# Side-chain replacements in a minibinder against an MXAN-0049 immunity protein domain

Target, an Immunity MXAN-0049 protein domain-containing protein from Gammaproteobacteria: MKGVIRTFMPVPREGFELCHPRDPSAFEVVNSLVDGNPRSGSWVPLGVQIVNSEYGKHLHVSNAPWMTAGCLVFDQRALDKIGSVLLSAGELLPLDCSERNVWAFNPTAVLPCLDEASSSVLRTDSGRIFHVSKYSMKEDVVAGHLLYKCDAFRVSPVFMNQGFIDAWHSADLAGLEFDQVWSNE

Starting binder, 68 residues: MFKEILKKYFDEKLYSVLSEIFFQIDDADEIIEEFKDEIEKILEEAKKKEEKSIKEIKSDILDVLEKR

Predicted complex (target, then binder):
Amino acid sequence: MKGVIRTFMPVPREGFELCHPRDPSAFEVVNSLVDGNPRSGSWVPLGVQIVNSEYGKHLHVSNAPWMTAGCLVFDQRALDKIGSVLLSAGELLPLDCSERNVWAFNPTAVLPCLDEASSSVLRTDSGRIFHVSKYSMKEDVVAGHLLYKCDAFRVSPVFMNQGFIDAWHSADLAGLEFDQVWSNE
Amino acid sequence: MFKEILKKYFDEKLYSVLSEIFFQIDDADEIIEEFKDEIEKILEEAKKKEEKSIKEIKSDILDVLEKR
């Protein structure tokens, strides 16, 4: 019996905290550093801030305050609950945040997983993919990976399997939702 | 032009949307110039309404870019 494989992308839950670099230009740098290359041996924490209000309204505490789909940030409670799961799939790189302890996630697996012929993609003039409106993944490449990136993007989102989704929910963490973008079924 | 738009929205959720889309693109200034009026309209409406989600705003911008 073949197992069901599903691929998800993270989405921020509305009304929950964001995480921004203190320097506007560091946003691009942080996204380029969480690229699967080992960073922990030479890592210097980048300055970030938690955004806990927006348009005069209080934002709820997020255990993954949103930066981008490519640079997930996790707080201390997330690390306490699912840190071993995250470390099985990558590195946790501390950020310099005065509000509370947070880490950027750098996945180890950067996979040739997008089936470009079966996917609906938008490309720049240079031919690089900048958006995928319909995902088709290579089943044998993604199988068994909890969290991974795709080598087809300049800055890949973090993709996740059902096992990660279940771990997040079982840990009763808040601030993320997940969109299923593909399955083998 | 891209960096100027980023500075304008730095303290808002629009900053992360703009960064996610346009850091993928080598020629962001050319694409932004091509669709400037449509992109700025989306951003100002999203800021004015305050109710659009990051996902919705991202989708609106990507719909404009699909015209390419």
């Amino acid at each position: 019996m073949k197992g069901v494989i599903r691929t998800f992308m993270p989405v921020p839950r509305e009304g929950f905290e964001l995480c921004h670099p203190r320097d506007p230009s560091a946003f691009e740098v942080v996204n380029s550093l969480v690229d699967g290359n080992p960073r922990s041996g030479s890592w210097v924490p980048l300055g970030v801030q938690i955004v806990n209000s927006e348009y005069g309204k209080h934002l709820h505490v997020s255990n993954a305050p949103w930066m981008t789909a490519g640079c997930l940030v996790f707080d201390q409670r997330a690390l306490d609950k699912i840190g071993s799961v995250l470390l099985s799939a990558g590195e946790l790189l501390p950020l310099d945040c005065s509000e509370r302890n947070v880490w950027a996630f750098n996945p180890t697996a950067v996979l040739p997983c997008l089936d470009e012929a079966s996917s609906s993609v938008l490309r720049t003039d240079s031919g690089r993919i900048f958006h995928v409106s319909k995902y088709s993944m290579k089943e044998d490449v993604v199988a068994g990976h909890l969290l991974y990136k795709c080598d087809a993007f300049r800055v890949s989102p973090v993709f996740m399997n059902q096992g990660f989704i279940d771990a997040w929910h079982s840990a009763d963490l808040a601030g993320l939702e997940f969109d299923q973008v593909w399955s083998n079924e | 032009m891209f960096k100027e738009i980023l500075k304008k929205y730095f303290d808002e959720k629009l900053y992360s949307v703009l960064s996610e889309i346009f850091f993928q693109i080598d020629d962001a200034d050319e694409i932004i110039e091509e669709f400037k009026d449509e992109i700025e309209k989306i951003l100002e409406e999203a800021k004015k309404k305050e109710e659009k989600s990051i996902k919705e705003i991202k989708s609106d911008i990507l719909d404009v870019l699909e015209k390419r």

The site on the target included an exposed patch at Pro24 and Phe27, backbone groups at Ala69 and Val155, and a strand surface at Phe130 near the basic Arg128 and Arg154. The binder also reached a target loop carrying Glu54 and Tyr55. All structures and outcomes described here were computed, and none was measured in an assay.

Each round made replacements in the best binder so far, called the reference. They were carried forward only when the variant became the new reference.

## The Phe27 patch and the Phe130 surface

Round 1 tested F23E+S53T. Binder Phe23 lay against target Phe27 and Glu28, with a backbone hydrogen bond to Arg154, while Ser53 grazed target Glu14. The pair was predicted to be harmless. Glu23 kept the backbone bond and hydrogen-bonded to target Asn31, and Thr53 rested on Glu14. These contacts may have offset the lost aromatic packing.

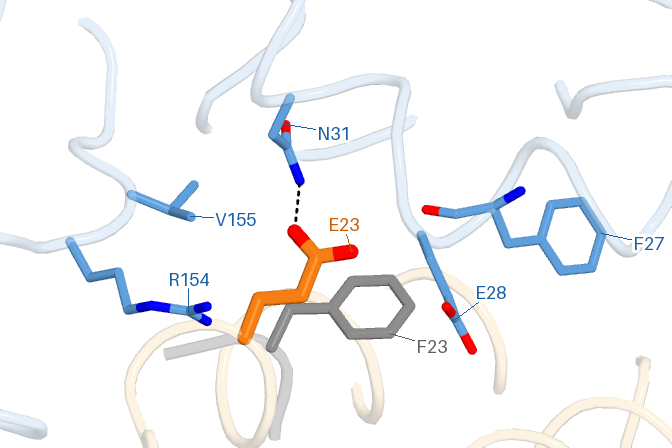
F23E beside target Phe27, Asn31 and Arg154, with the old side chain gray, the new one orange and target residues blue. Throughout, dashed lines are the polar contacts of just the one model drawn; the description keeps to bonds found in a majority of the models.

Round 2 introduced Y15R+L65K. Binder Tyr15 touched target Pro24 and Phe27 and hydrogen-bonded to the Pro24 backbone, and Leu65 leaned on target Phe130. The variant was predicted to weaken binding severely and could not be placed reliably. Burying charge at either nonpolar contact was a plausible cause.

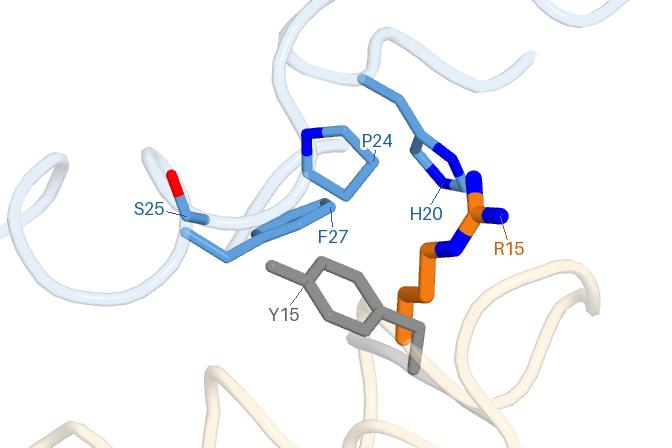
Y15R near target Pro24 and Phe27.

In round 3, Y15F+L62I changed the same tyrosine along with Leu62, which contacted target Phe130 and His131. The prediction was essentially unchanged. Phe15 met target His20, Pro21 and Phe27, and Ile62 kept the leucine's partners. The tyrosine hydroxyl thus appeared dispensable when the ring remained.

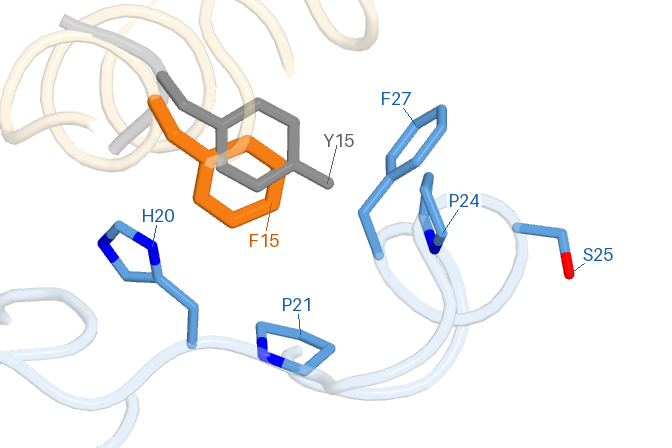
Y15F among target His20, Pro21 and Phe27.

Round 4 combined I25F+L62I, revisiting Leu62 and changing Ile25, a binder loop residue lying on target Thr124 and Phe130. This design came out ahead in the prediction and became the reference. Both positions kept their partners, and Phe25 added a backbone hydrogen bond to target Arg154. Elsewhere, binder Asp11 and Glu12 gained contacts with target Tyr55 and Leu18, respectively. The larger ring may have seated the loop better, although it was not tested alone.

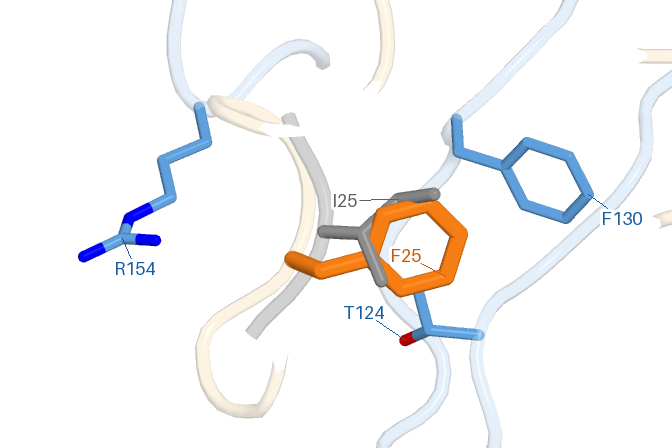
I25F with target Thr124, Phe130 and Arg154.

## The Ala69 and Tyr55 loops

Round 5 made E20R+E50Y. Binder Glu20 touched target Thr68 and hydrogen-bonded to the Ala69 backbone, while Glu50 lay against target Tyr55. The replacements were predicted to destabilize the complex greatly, and no dependable binding geometry emerged. Arginine cannot accept a backbone hydrogen bond as a carboxylate can, which may have contributed.

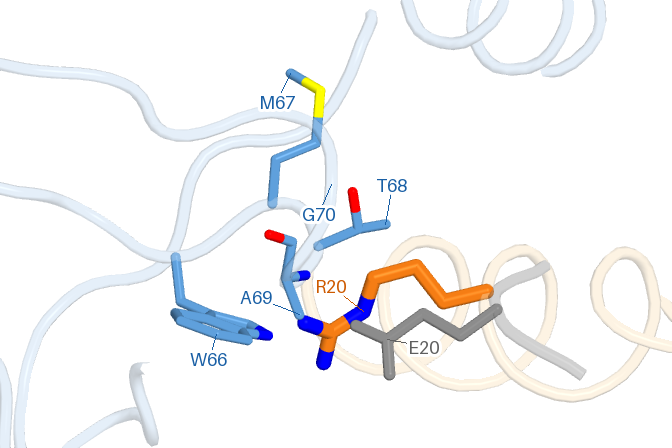
E20R near target Thr68 and Ala69, with the variant laid onto the earlier design's pose.

Round 6, E20T+K47W, changed Glu20 again, together with Lys47, which only brushed target Tyr55. It fell far behind in the prediction, leaving the binder's placement uncertain. Threonine was perhaps too short to reach the target backbone, but the bulky tryptophan could also have been responsible.

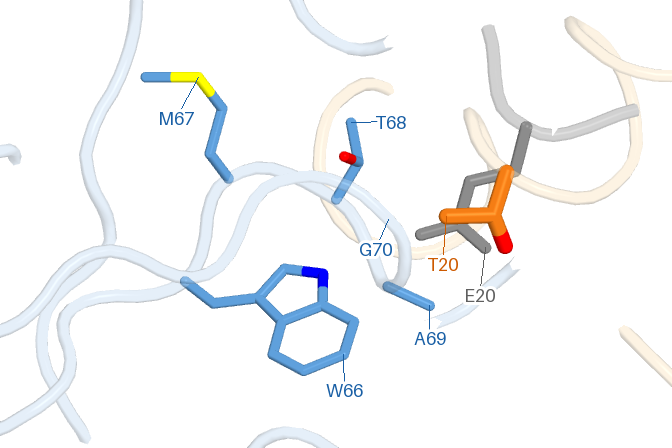
E20T beside target Thr68 and Ala69.

## The Phe130 surface and its borders

Round 7 applied I62L+R68K. Binder Ile62 sat on target Phe130 and His131, and Arg68 formed a salt bridge with target Asp125. Predicted binding stayed level. Leu62 and Lys68 preserved these interactions, as expected of similar side chains. Tolerance of the restored leucine pointed to Phe25 as the likelier source of the gain in round 4.

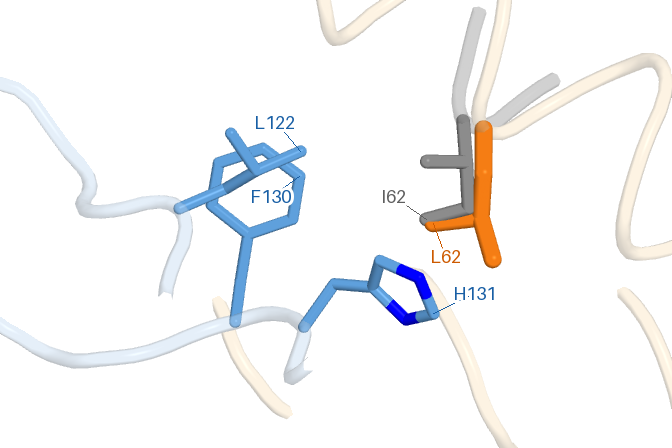
I62L against target Phe130 and His131.

In round 8, S53D+I62L paired that reversal with a replacement of Ser53, which contacted target Glu14. The combination was predicted to be harmless. Asp53 had no lasting target contact, possibly because the two acids repelled each other, while Leu62 kept its packing. The serine's contact seemed to matter little.

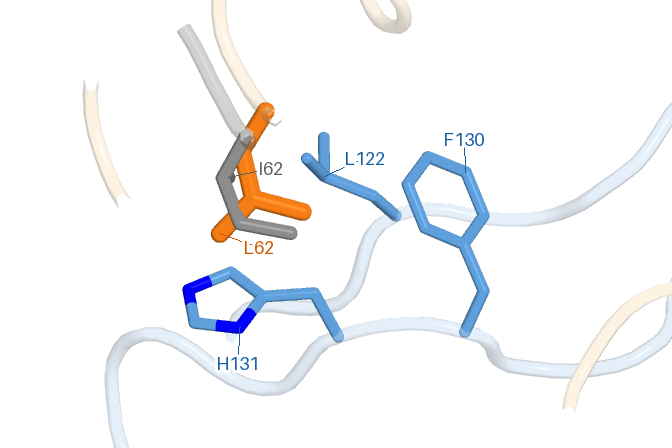
I62L with target Leu122, Phe130 and His131.

Round 9 examined Q24K+L65Q. Binder Gln24 lay against target Phe130 and Val155 and hydrogen-bonded to the backbones of Arg154 and Val155; Leu65 also touched Phe130. The change was predicted to be very harmful and yielded no trustworthy arrangement of the chains. A lysine near target arginines, a polar group against Phe130, or both could have accounted for this.

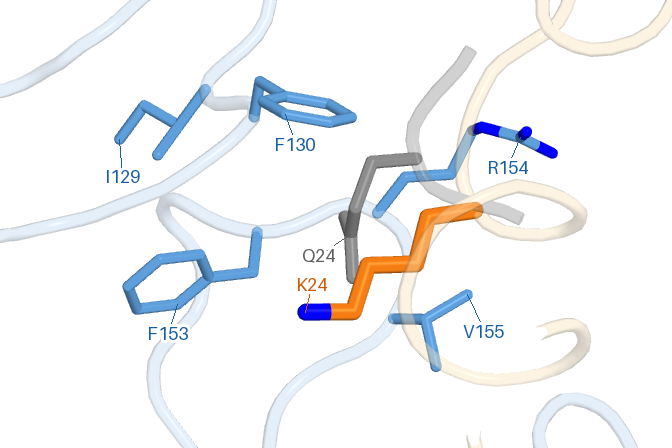
Q24K near target Phe130, Arg154 and Val155.

## The rim and the aromatic contacts

Round 10 tried K3N+R68N. Binder Lys3 skimmed target Glu28, and Arg68 paired with target Asp125. The variant drew level with the reference in the prediction. Asn3 made only a glancing contact with target Ser25, and Asn68 had no steady partner, suggesting that the terminal salt bridge contributed little.

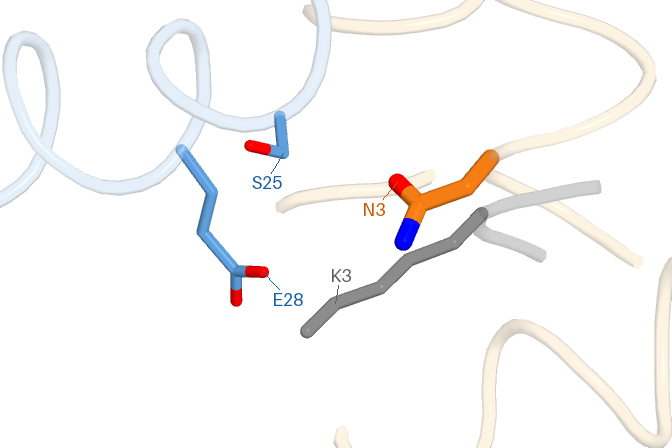
K3N near target Ser25 and Glu28.

Round 11 brought Y15L+E50F. Binder Tyr15 contacted target Pro21, Pro24 and Phe27 and bonded to the Pro24 backbone, while Glu50 touched target Tyr55. The pair was predicted to weaken binding. Leu15 retained only Phe27, whereas Phe50 reached target Tyr55 and Lys57. Leucine probably covered the patch less fully than a ring, though losing the acid at position 50 may also have mattered.

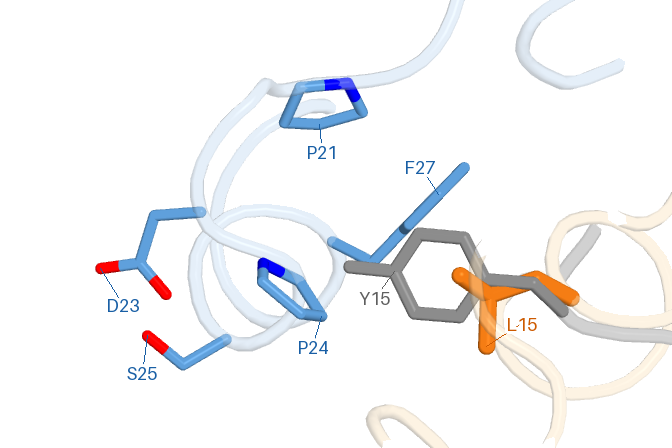
Y15L beside target Pro21, Pro24 and Phe27.

In round 12, Q24V+I62T replaced the glutamine bonded to the target backbone at Arg154 and Val155, and the isoleucine on target Phe130 and His131. The predicted effect was neutral. Val24 nestled against target Arg128 and Phe130, with backbone hydrogen bonds to Arg128 and Arg154, while Thr62 scarcely reached the isoleucine's partners. The valine's contacts may have compensated for the missing amide.

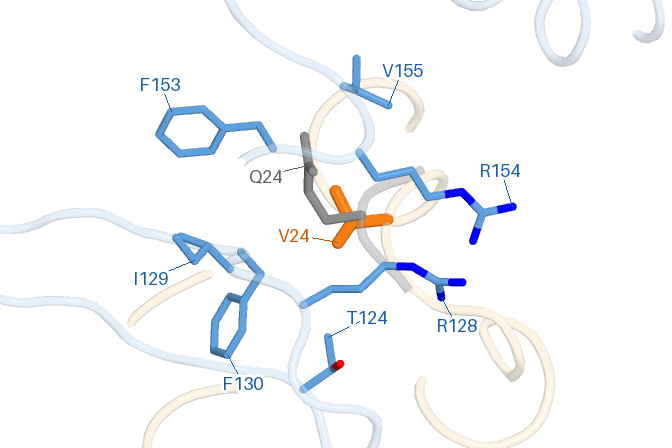
Q24V among target Arg128, Phe130 and Arg154.

Round 13 tested E50R+S53A, at binder residues that touched target Tyr55 and Glu14, respectively. It came out far behind in the prediction, without a reliable pose whose contacts could explain the loss. Since position 53 had tolerated other replacements, suspicion fell on the charge reversal at position 50, perhaps through repulsion from target Lys57.

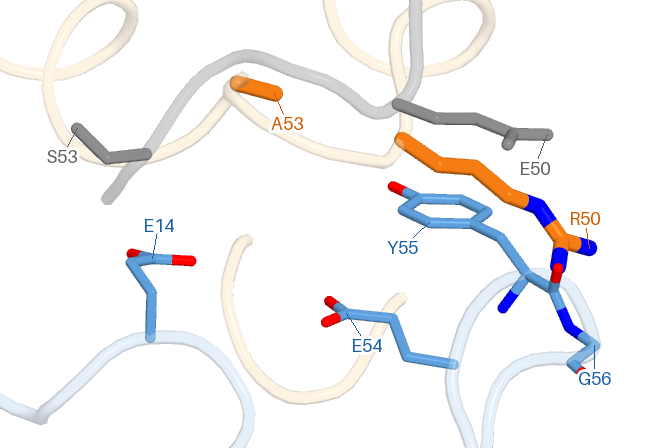
E50R+S53A near target Glu14 and Tyr55, with the variant laid onto the earlier design's pose.

Round 14 introduced K47I+L65I. Binder Lys47 made marginal contact with target Tyr55, and Leu65 rested on target Phe130. These replacements were predicted to be harmless, and each isoleucine reproduced its predecessor's contact. Unlike lysine or glutamine, isoleucine kept position 65 nonpolar, which presumably suited the target ring.

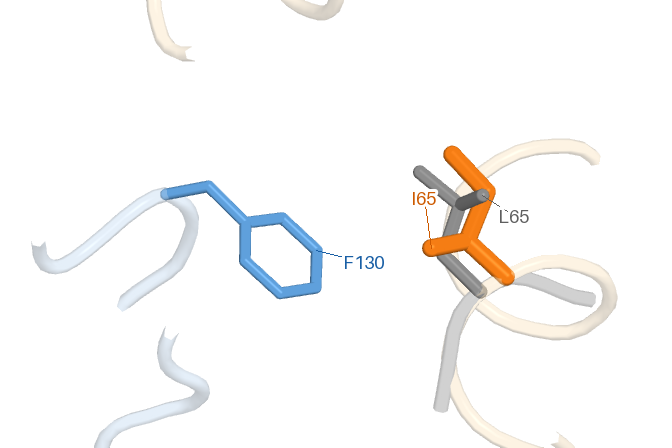
L65I against target Phe130.

## The Leu18 to Pro24 segment

Round 15 made K7E+E12P. Binder Lys7 grazed target Pro24. Glu12 touched target Leu18, Val51 and the like-charged Glu54, and formed a backbone hydrogen bond to His20. The pair was predicted to strengthen binding greatly, and the variant became the reference. Glu7 settled against Pro24, and Pro12 against Leu18, His20 and Val51. Proline may have relieved charge repulsion and stiffened the start of the binder's second helix, but its share could not be separated from that of Glu7.

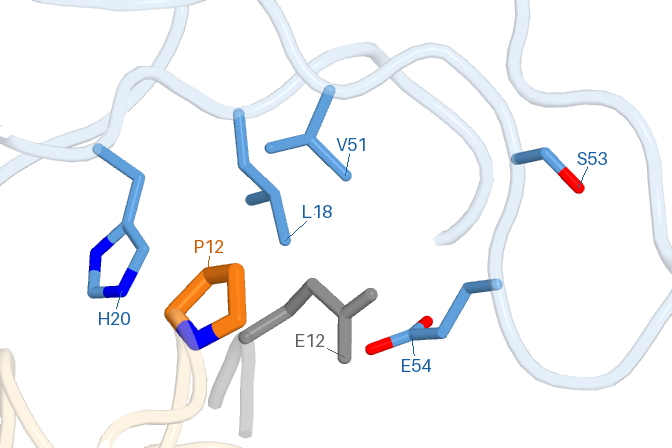
E12P with target Leu18, His20, Val51 and Glu54.

Round 16 applied F10W+E66K. Binder Phe10 lay along target His20, Pro21, Asp23 and Pro24, and Glu66 touched target Leu122. The replacements were predicted to stabilize the complex and were kept. Trp10 held the same contacts and extended to target Phe27, Lys66 stayed on Leu122, and binder Tyr15 gained contacts with target Met67 and Thr68. The broader indole plausibly filled the patch better, although the charge reversal at position 66 may have helped too.

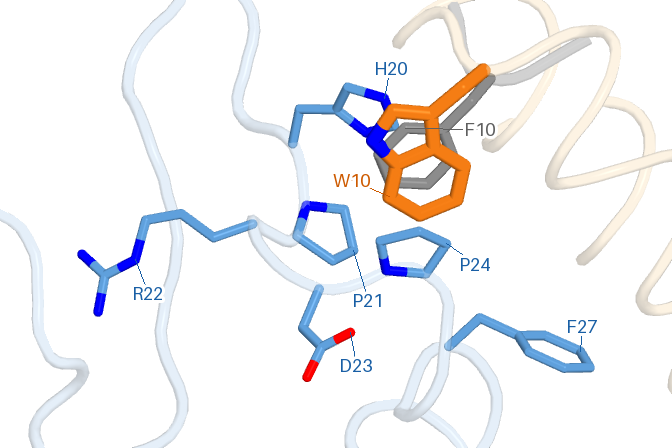
F10W beside target His20, Pro21, Pro24 and Phe27.

## The whole interface

The best design overall came from round 16. It carried K7E+F10W+E12P+I25F+L62I+E66K and finished far ahead of the starting binder in the prediction, with a confidently modelled interface.

Final binder: MFKEILEKYWDPKLYSVLSEIFFQFDDADEIIEEFKDEIEKILEEAKKKEEKSIKEIKSDIIDVLKKR

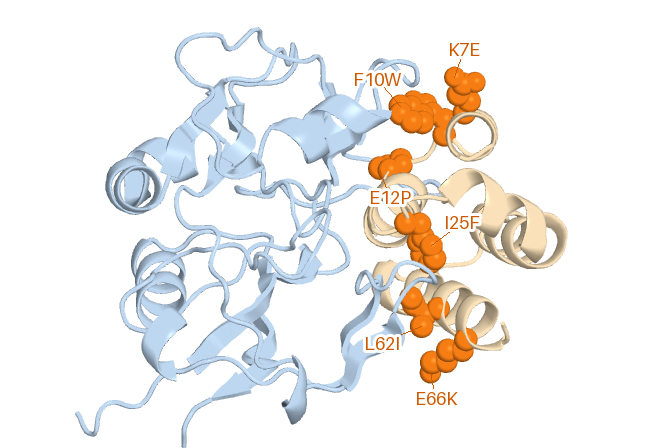
The final complex, with the target pale blue, the binder pale orange and side chains that differ from the start as orange spheres.

The predictions favored aromatic residues at binder positions 10 and 15 over the target surface from His20 to Phe27, along with Pro12 against target Leu18 and Val51 and Glu7 by target Pro24. On target Phe130, they favored binder Phe25 and an aliphatic residue at position 65. Binder Glu20, bonded to the target Ala69 backbone, and Glu50 appeared worth keeping. Binder Asp26 formed salt bridges with target Arg128 and Arg154 but was never varied. Positions 23, 62 and 68 accepted the replacements tried, and position 24 took either glutamine or valine.

The predictions disfavored designs with a nonaromatic residue at position 15, a polar one at 65, lysine at 24, or the loss of glutamate at 20 or 50. Because replacements were always made in pairs, each of these single-position preferences remained an inference.